# A nanobody interface with the HPr phosphocarrier protein

This site on an HPr family phosphocarrier protein from Ferrimonas poses a mixed chemical problem. A binder must cover exposed nonpolar side chains while accommodating a nearby arginine and polar groups that need hydrogen-bond partners once water is displaced. All structures here are computed rather than measured, so every effect on binding is a prediction.

Target sequence: MATRDVTIAAPYGLHTRPAAVLVRQAQRYDADIILHCDGEQANCKSLFKLQMLNLCHGSTVTIEATGDDADLALRELTKLLKELR

Starting nanobody: QVQLVESGGGLVQPGGSLRLSCAASGFSISGYDMNWYRQVPGQGLEWVTSIDVEGFILYADSVKGRFTVSRDNPKSTVSLQMNSLKPEDTGVYYCMALPYYPSRSYHWGQGTQVTVSS

The predicted pose of the binder on its target:
């Protein structure tokens, strides 16, 4: 299990379009990937669960990955979250 | 005071069509991503489609090409045209408003039943 903290850079938060991009990229990895924010969590491969977190611009989230490609997944998804608009 | 109300559900045979409507009162949908979810018997909520504040649309693979979502911000309504319905589309359909603004609540409707049965 590995974790990283990321601040949501998207100007309007991780609303529907950027959340869908994150979901599709997360689905490319075998690792289980969980986002944590404010004591709530969501499977990064589920758009429904991510939308329920209501991630705003400037929110800090913790990405947790477990599996063979967890380190790669964390690196790539962290970069993605910094680039999403 | 603040409400989302779904309507237009019903019983339809396979291959038929239904048009769902979601009307907001007490707030404007213009600052919200609008979503349709469904509760399918025997499982949790399944995402169906979304239309964001800019009008960008996403569909679940299972409904793409058969369902069409639209929004009318001046009327505070969202519509879901469902064509070529299958028994697998049976469920309670919920409209959900997801805000852009920090700390604002999302809103759910009460749901409308769609039953596709031969």
């Amino acid at each position: 299990m590995a974790t990283r903290d990321v601040t949501i850079a998207a100007p309007y938060g991780l609303h529907t379009r950027p959340a869908a991009v994150l979901v599709r990229q997360a689905q490319r990895y075998d690792a289980d990937i969980i986002l944590h924010c404010d004591g709530e969590q969501a499977n990064c491969k589920s758009l429904f669960k991510l939308q329920m977190l209501n991630l705003c611009h400037g929110s800090t989230v913790t990405i947790e990955a477990t599996g063979d490609d967890a380190d790669l997944a964390l690196r790539e998804l962290t970069k993605l979250l910094k680039e999403l608009r | 005071q603040v409400q989302l109300v779904e309507s237009g559900g019903g019983l339809v045979q396979p291959g038929g069509s239904l048009r769902l409507s979601c009307a907001a009162s007490g707030f404007s949908i213009s600052g919200y991503d609008m979503n349709w979810y469904r509760q399918v018997p025997g499982q949790g909520l399944e995402w169906v489609t979304s239309i964001d504040v800019e009008g960008f649309i996403l569909y679940a693979d299972s409904v793409k090409g058969r369902f069409t979502v639209s929004r009318d911000n001046p009327k505070s309504t969202v519509s879901l045209q469902m064509n070529s319905l299958k028994p697998e589309d049976t469920g309670v359909y919920y409209c959900m408003a997801l805000p852009y603004y920090p700390s604002r609540s999302y809103h759910w409707g009460q749901g409308t039943q769609v039953t596709v049965s031969s």

Numbering is sequential along each chain, without an antibody scheme. Initially, the binder's framework covers target Leu47, Phe48 and Met52, while its CDR1 loop meets target Thr16 and Gln51, CDR2 faces Arg17, and CDR3 reaches Tyr12 and His15. Each candidate derives from, and is compared with, the best design so far, called the reference.

## p.Asp52Asn + p.Pro99Gly

The pair p.Asp52Asn + p.Pro99Gly likely disfavors complex formation. In CDR2, Asp52 forms a salt bridge with target Arg17 that neutral asparagine cannot reproduce. Pro99 has no stable target contact, but glycine may loosen CDR3. The candidate cannot be placed reliably, so both explanations are tentative.

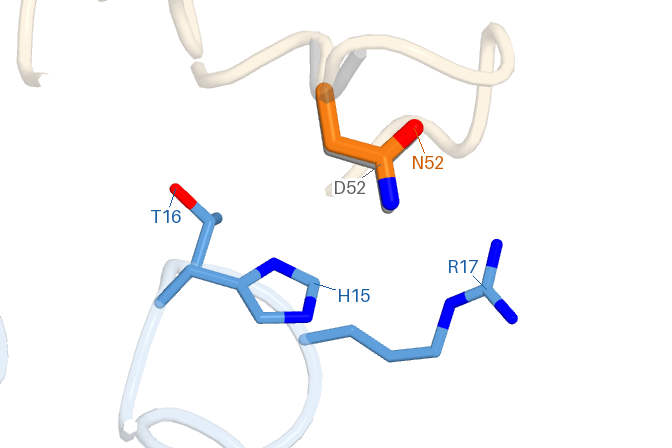
Binder p.Asp52Asn overlaid on the reference pose, with the old side chain gray, the new one orange, and target His15, Thr16 and Arg17 blue. These views use one predicted model apiece and draw its polar contacts as dashes; some don't hold up in repeat predictions, and the text doesn't count them.

## p.Asn35Phe + p.Tyr100Asn

In the p.Asn35Phe + p.Tyr100Asn mutant, predicted binding is diminished. Phenylalanine cannot supply the hydrogen bond from binder Asn35 to target Gln51, and asparagine offers less surface than Tyr100 to target Tyr12 and His15. Either could matter, although the new geometry is uncertain.

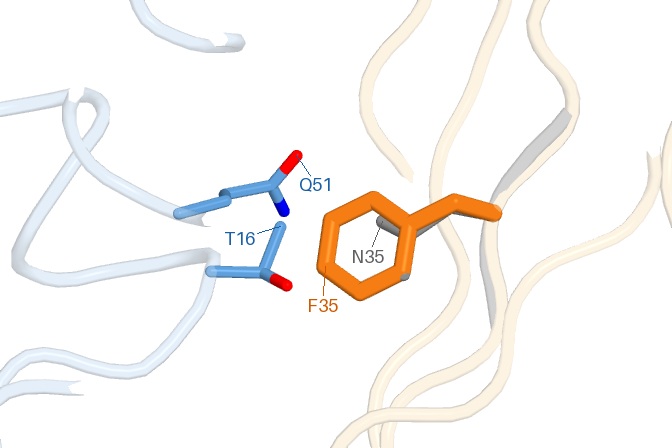
Binder p.Asn35Phe overlaid on the reference pose near target Thr16 and Gln51.

## p.Pro102Ala + p.Tyr106Arg

With p.Pro102Ala + p.Tyr106Arg in the binder, predicted affinity rises, and this candidate becomes the reference. In CDR3, Ala102 retains proline's contact with target Cys56. Arg106 lies against target Met52, as tyrosine does, and adds a hydrogen bond to the target's Gln51 backbone. That bond plausibly helps, but neither change is tested alone.

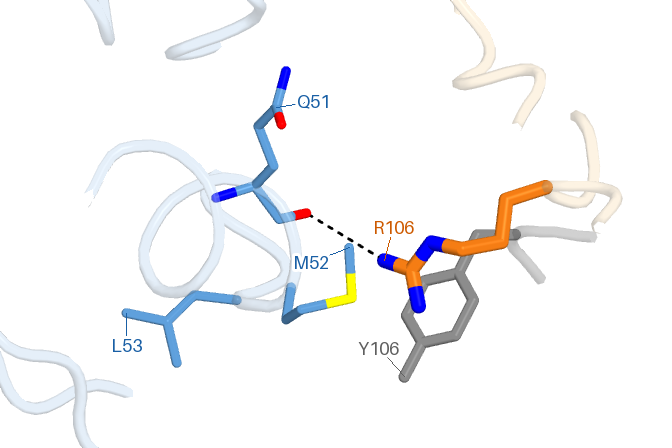
Binder p.Tyr106Arg with target Gln51, Met52 and Leu53.

## p.Asp33Arg + p.Leu98His

Relative to the reference, p.Asp33Arg + p.Leu98His seems to disfavor the modelled complex. Binder Asp33 hydrogen-bonds to the side chain and backbone of target Thr16, while Leu98 rests against target Gln51. No dependable arrangement emerges, but arginine's bulk and reversed charge probably suit this threonine poorly.

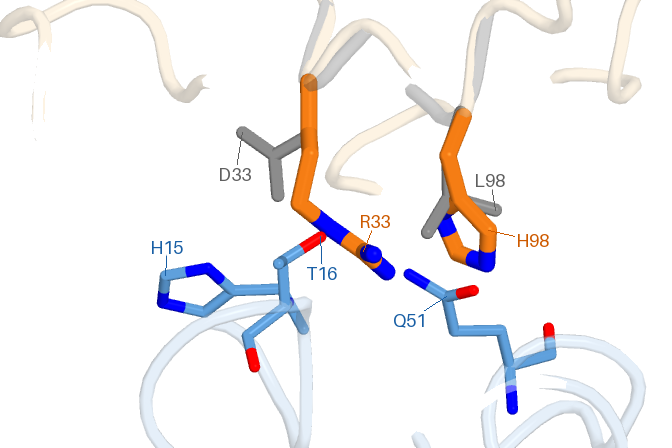
Binder p.Asp33Arg + p.Leu98His overlaid on the reference pose near target His15, Thr16 and Gln51.

## p.Leu98Tyr + p.Arg106Leu

The computed effect of p.Leu98Tyr + p.Arg106Leu on binding is a reduction. Leucine at binder position 106 cannot donate arginine's hydrogen bond to the target's Gln51 backbone, and Tyr98 may crowd that same target residue. The candidate's own contacts remain unresolved.

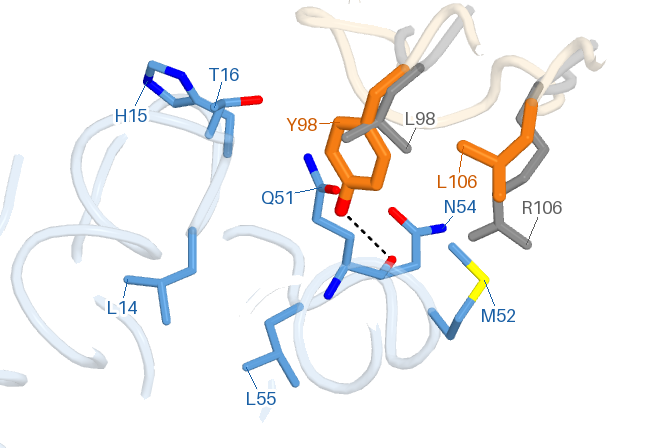
Binder p.Leu98Tyr + p.Arg106Leu with target His15, Thr16, Gln51, Met52 and Asn54.

## p.Ser50Leu + p.Tyr100Leu

Predicted binding with p.Ser50Leu + p.Tyr100Leu worsens sharply. Ser50 in CDR2 only grazes target Thr16 and Gln51, and there may be little room for leucine. The binder also gives up its aromatic ring against target Tyr12 and His15. No trustworthy placement is available to check either explanation.

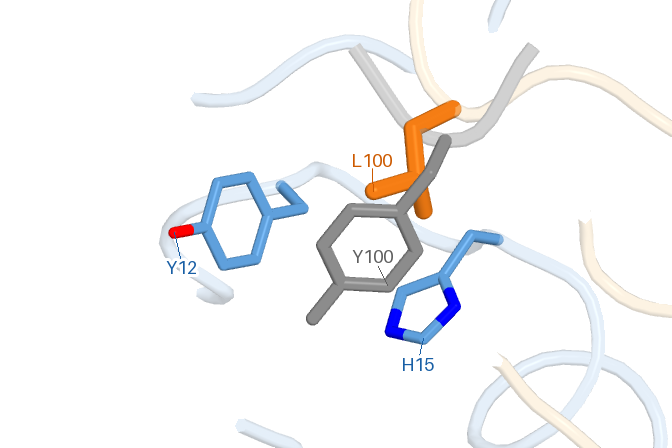
Binder p.Tyr100Leu with target Tyr12 and His15.

## p.Phe56Met + p.Tyr101Leu

The combination p.Phe56Met + p.Tyr101Leu is expected to disfavor complex formation. In the reference, binder Phe56 lies against target Arg17 and binder Tyr101 against target Tyr12. Flat rings may cover these groups better than aliphatic chains do, although how this candidate sits is unclear.

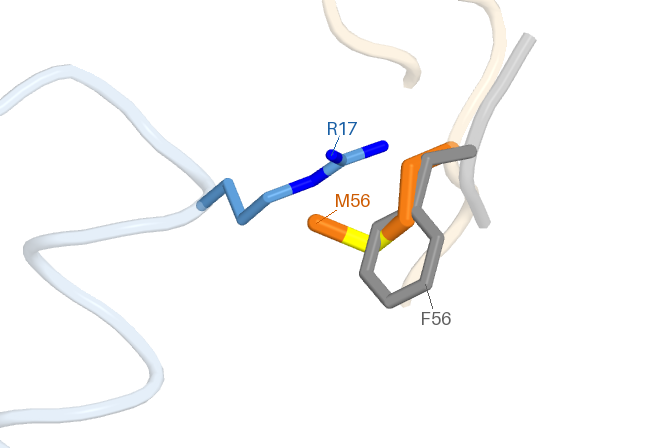
Binder p.Phe56Met with target Arg17.

## p.Asp52Glu + p.Phe56Tyr

In the p.Asp52Glu + p.Phe56Tyr mutant, predicted binding is enhanced, and both changes carry forward. In place of aspartate's salt bridge, the longer Glu52 contacts target Thr16 and Arg17 and hydrogen-bonds to the Arg17 backbone. Binder Tyr56 keeps a ring against that arginine. Elsewhere, binder Glu54 loses its salt bridge to it, while binder Arg106 gains hydrogen bonds to target Asn54 and the Leu53 backbone. The new contacts apparently outweigh the lost ion pairs.

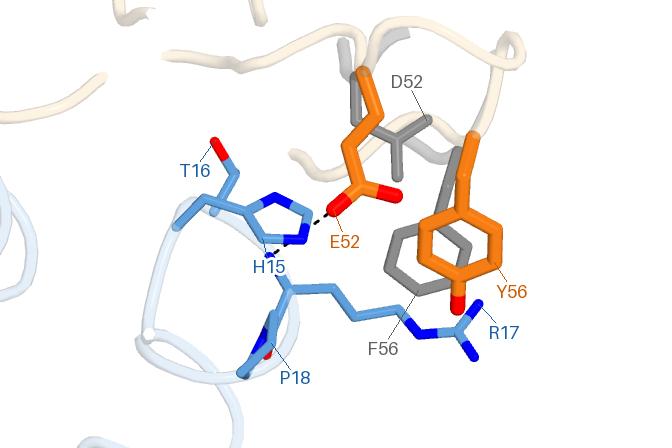
Binder p.Asp52Glu + p.Phe56Tyr with target His15, Thr16, Arg17 and Pro18.

## p.Ile57Leu + p.Ala102Asp

When p.Ile57Leu + p.Ala102Asp enters the binder, computed affinity rises, giving a new reference. Position 57 in CDR2 has no persistent target contact before or after, and Asp102 gives up alanine's contact with target Cys56. The contacts do not explain this gain.

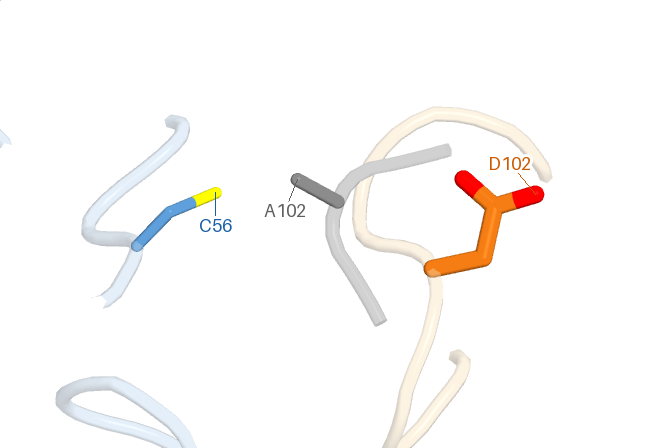
Binder p.Ala102Asp with target Cys56.

## p.Tyr56Glu + p.Tyr100Gln

Against the reference, p.Tyr56Glu + p.Tyr100Gln seems to disfavor the modelled complex. Binder Glu56 adds a salt bridge to target Arg17, but Gln100 touches target His15 without reaching Tyr12. Binder Arg106 loses its hydrogen bonds to the target backbone, although Ser103 gains bonds to target Leu53 and Asn54. The added polar contacts apparently fail to offset these losses.

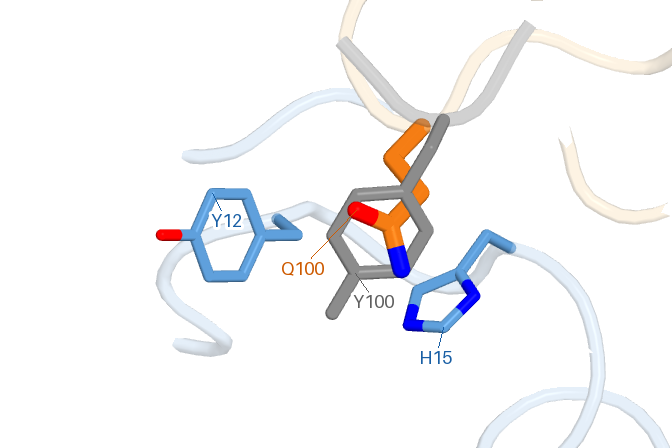
Binder p.Tyr100Gln with target Tyr12 and His15.

## p.Ser50Ala + p.Tyr56Phe

The predicted effect of p.Ser50Ala + p.Tyr56Phe on binding is a large reduction. Each change removes a hydroxyl. Ala50 still brushes target Thr16 but no longer Gln51, Phe56 stays against target Arg17, and binder Leu58 gains contact with target Thr16. Such small shifts do not account for so large a decline.

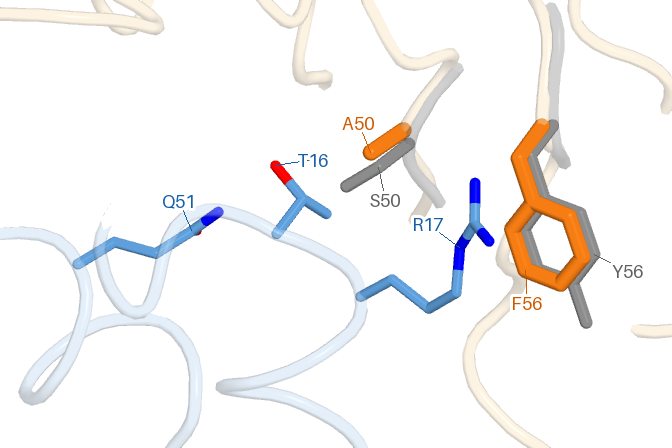
Binder p.Ser50Ala + p.Tyr56Phe with target Thr16, Arg17 and Gln51.

## p.Pro99Leu + p.Arg106Lys

Modelled binding with p.Pro99Leu + p.Arg106Lys improves, and both changes join the reference. Lys106 preserves contact with target Met52 and hydrogen bonds to Asn54 and the Gln51 backbone, but drops those to the Met52 and Leu53 backbone. Binder Arg104 now meets target Asn54. Leu99, like proline, makes no lasting contact, so any contribution may come through the shape of CDR3.

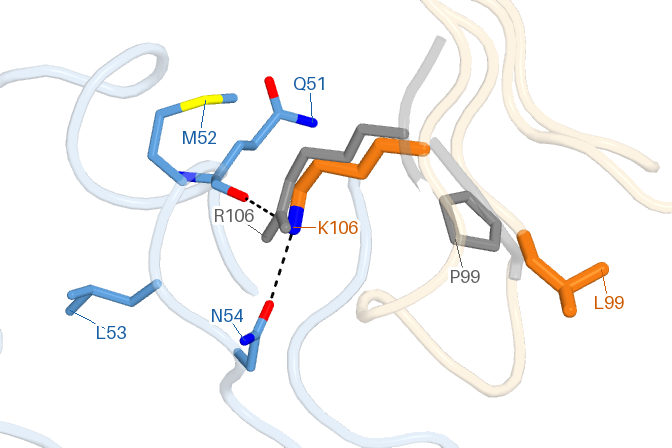
Binder p.Pro99Leu + p.Arg106Lys with target Gln51, Met52, Leu53 and Asn54.

## p.Asp33Ser + p.Tyr56Ser

The pair p.Asp33Ser + p.Tyr56Ser is predicted to disfavor complex formation strongly. Ser33 keeps a hydrogen bond to target Thr16 but loses aspartate's packing there and its bond to target His15, which binder Glu52 now engages. Ser56 scarcely reaches target Arg17, and the Glu52 salt bridge to that arginine, present in the current reference, disappears. Binder Lys106 also releases target Asn54. Both serines are probably too short for their sites.

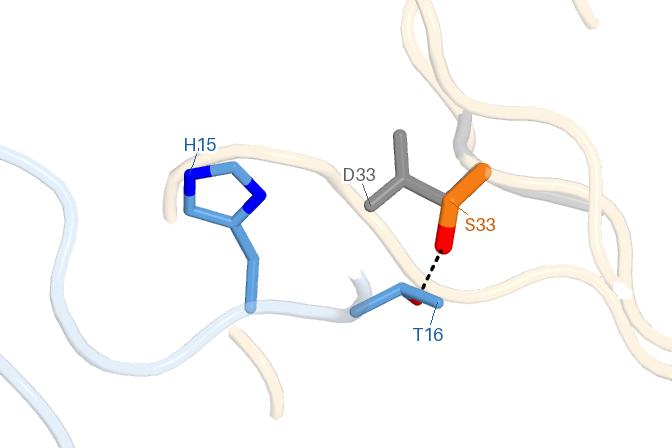
Binder p.Asp33Ser with target His15 and Thr16.

## p.Leu98Phe + p.Tyr100Arg

In the p.Leu98Phe + p.Tyr100Arg mutant, computed binding is diminished. Phe98 touches target Gln51 as well as His15, leucine's current partner. Arg100 stays against target Tyr12 and adds packing and a hydrogen bond with His15, while binder Ser103 bonds to target Asn54. These gains do not explain the decline, though burying arginine's charge may carry a cost.

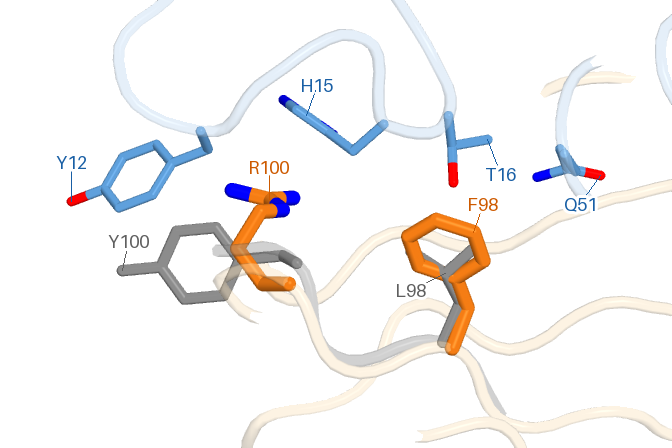
Binder p.Leu98Phe + p.Tyr100Arg with target Tyr12, His15, Thr16 and Gln51.

## p.Tyr56Arg + p.Leu58Phe

With p.Tyr56Arg + p.Leu58Phe in the binder, predicted affinity falls steeply. In CDR2, Phe58 extends leucine's contact with target Arg17 to Thr16 and Ala20. However, Arg56 sets a positive side chain against target Arg17, and binder Glu52 loses its salt bridge there. Charge repulsion plausibly outweighs the broader packing.

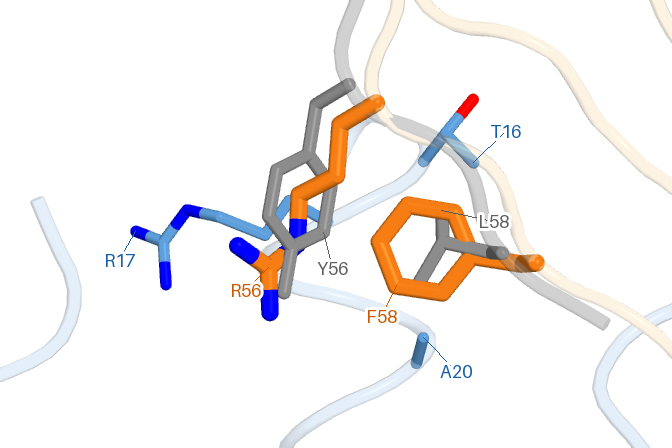
Binder p.Tyr56Arg + p.Leu58Phe with target Thr16, Arg17 and Ala20.

## p.Ser103Glu + p.Lys106Leu

Relative to the reference, p.Ser103Glu + p.Lys106Leu seems to disfavor the modelled complex severely. Leucine cannot reproduce lysine's hydrogen bonds to target Gln51 and Asn54. Glutamate adds bulk and charge where binder Ser103 skims the target loop from Leu53 to Cys56. Without a reliable structure, either cause remains an inference.

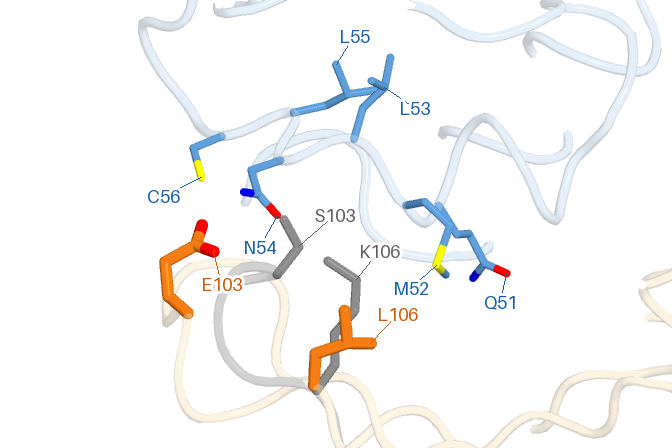
Binder p.Ser103Glu + p.Lys106Leu overlaid on the reference pose near target Gln51 through Cys56.

## The resulting design and the target's preferences

The best design is the candidate that introduces p.Pro99Leu + p.Arg106Lys. It differs from the starting nanobody by p.Asp52Glu + p.Phe56Tyr + p.Ile57Leu + p.Pro99Leu + p.Pro102Asp + p.Tyr106Lys and is predicted to bind far better, through a confidently modelled interface.

Final sequence: QVQLVESGGGLVQPGGSLRLSCAASGFSISGYDMNWYRQVPGQGLEWVTSIEVEGYLLYADSVKGRFTVSRDNPKSTVSLQMNSLKPEDTGVYYCMALLYYDSRSKHWGQGTQVTVSS

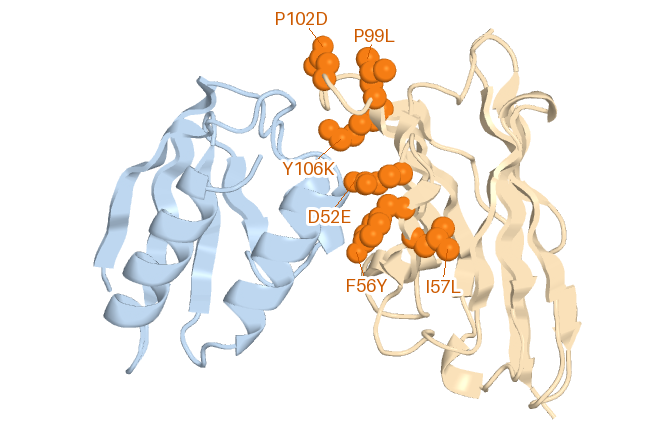
The whole final complex, with the target pale blue, the binder pale orange, and side chains that differ from the start as orange spheres.

Because all changes come in pairs, preferences at single positions are inferred. The predictions favor acidic residues at binder positions 33 and 52, with aspartate bonding to target His15 and Thr16 and glutamate reaching target Arg17. They favor tyrosine at binder position 56 against that arginine, and at 100 and 101 against target Tyr12. At binder position 106 they favor a long, positive hydrogen-bond donor, lysine or arginine, that lies on target Met52 and reaches the Gln51 backbone and Asn54.

Framework Tyr37, Leu45, Trp47 and Trp108, never varied here, cover the target's nonpolar patch, while binder Asn35 and Tyr37 hydrogen-bond to target Gln51. In the binder, the predictions argue against arginine or serine at 33 or 56, leucine at 106, rings in place of Leu98, and replacement of Ser50 or Tyr100, even where a substitute adds contacts.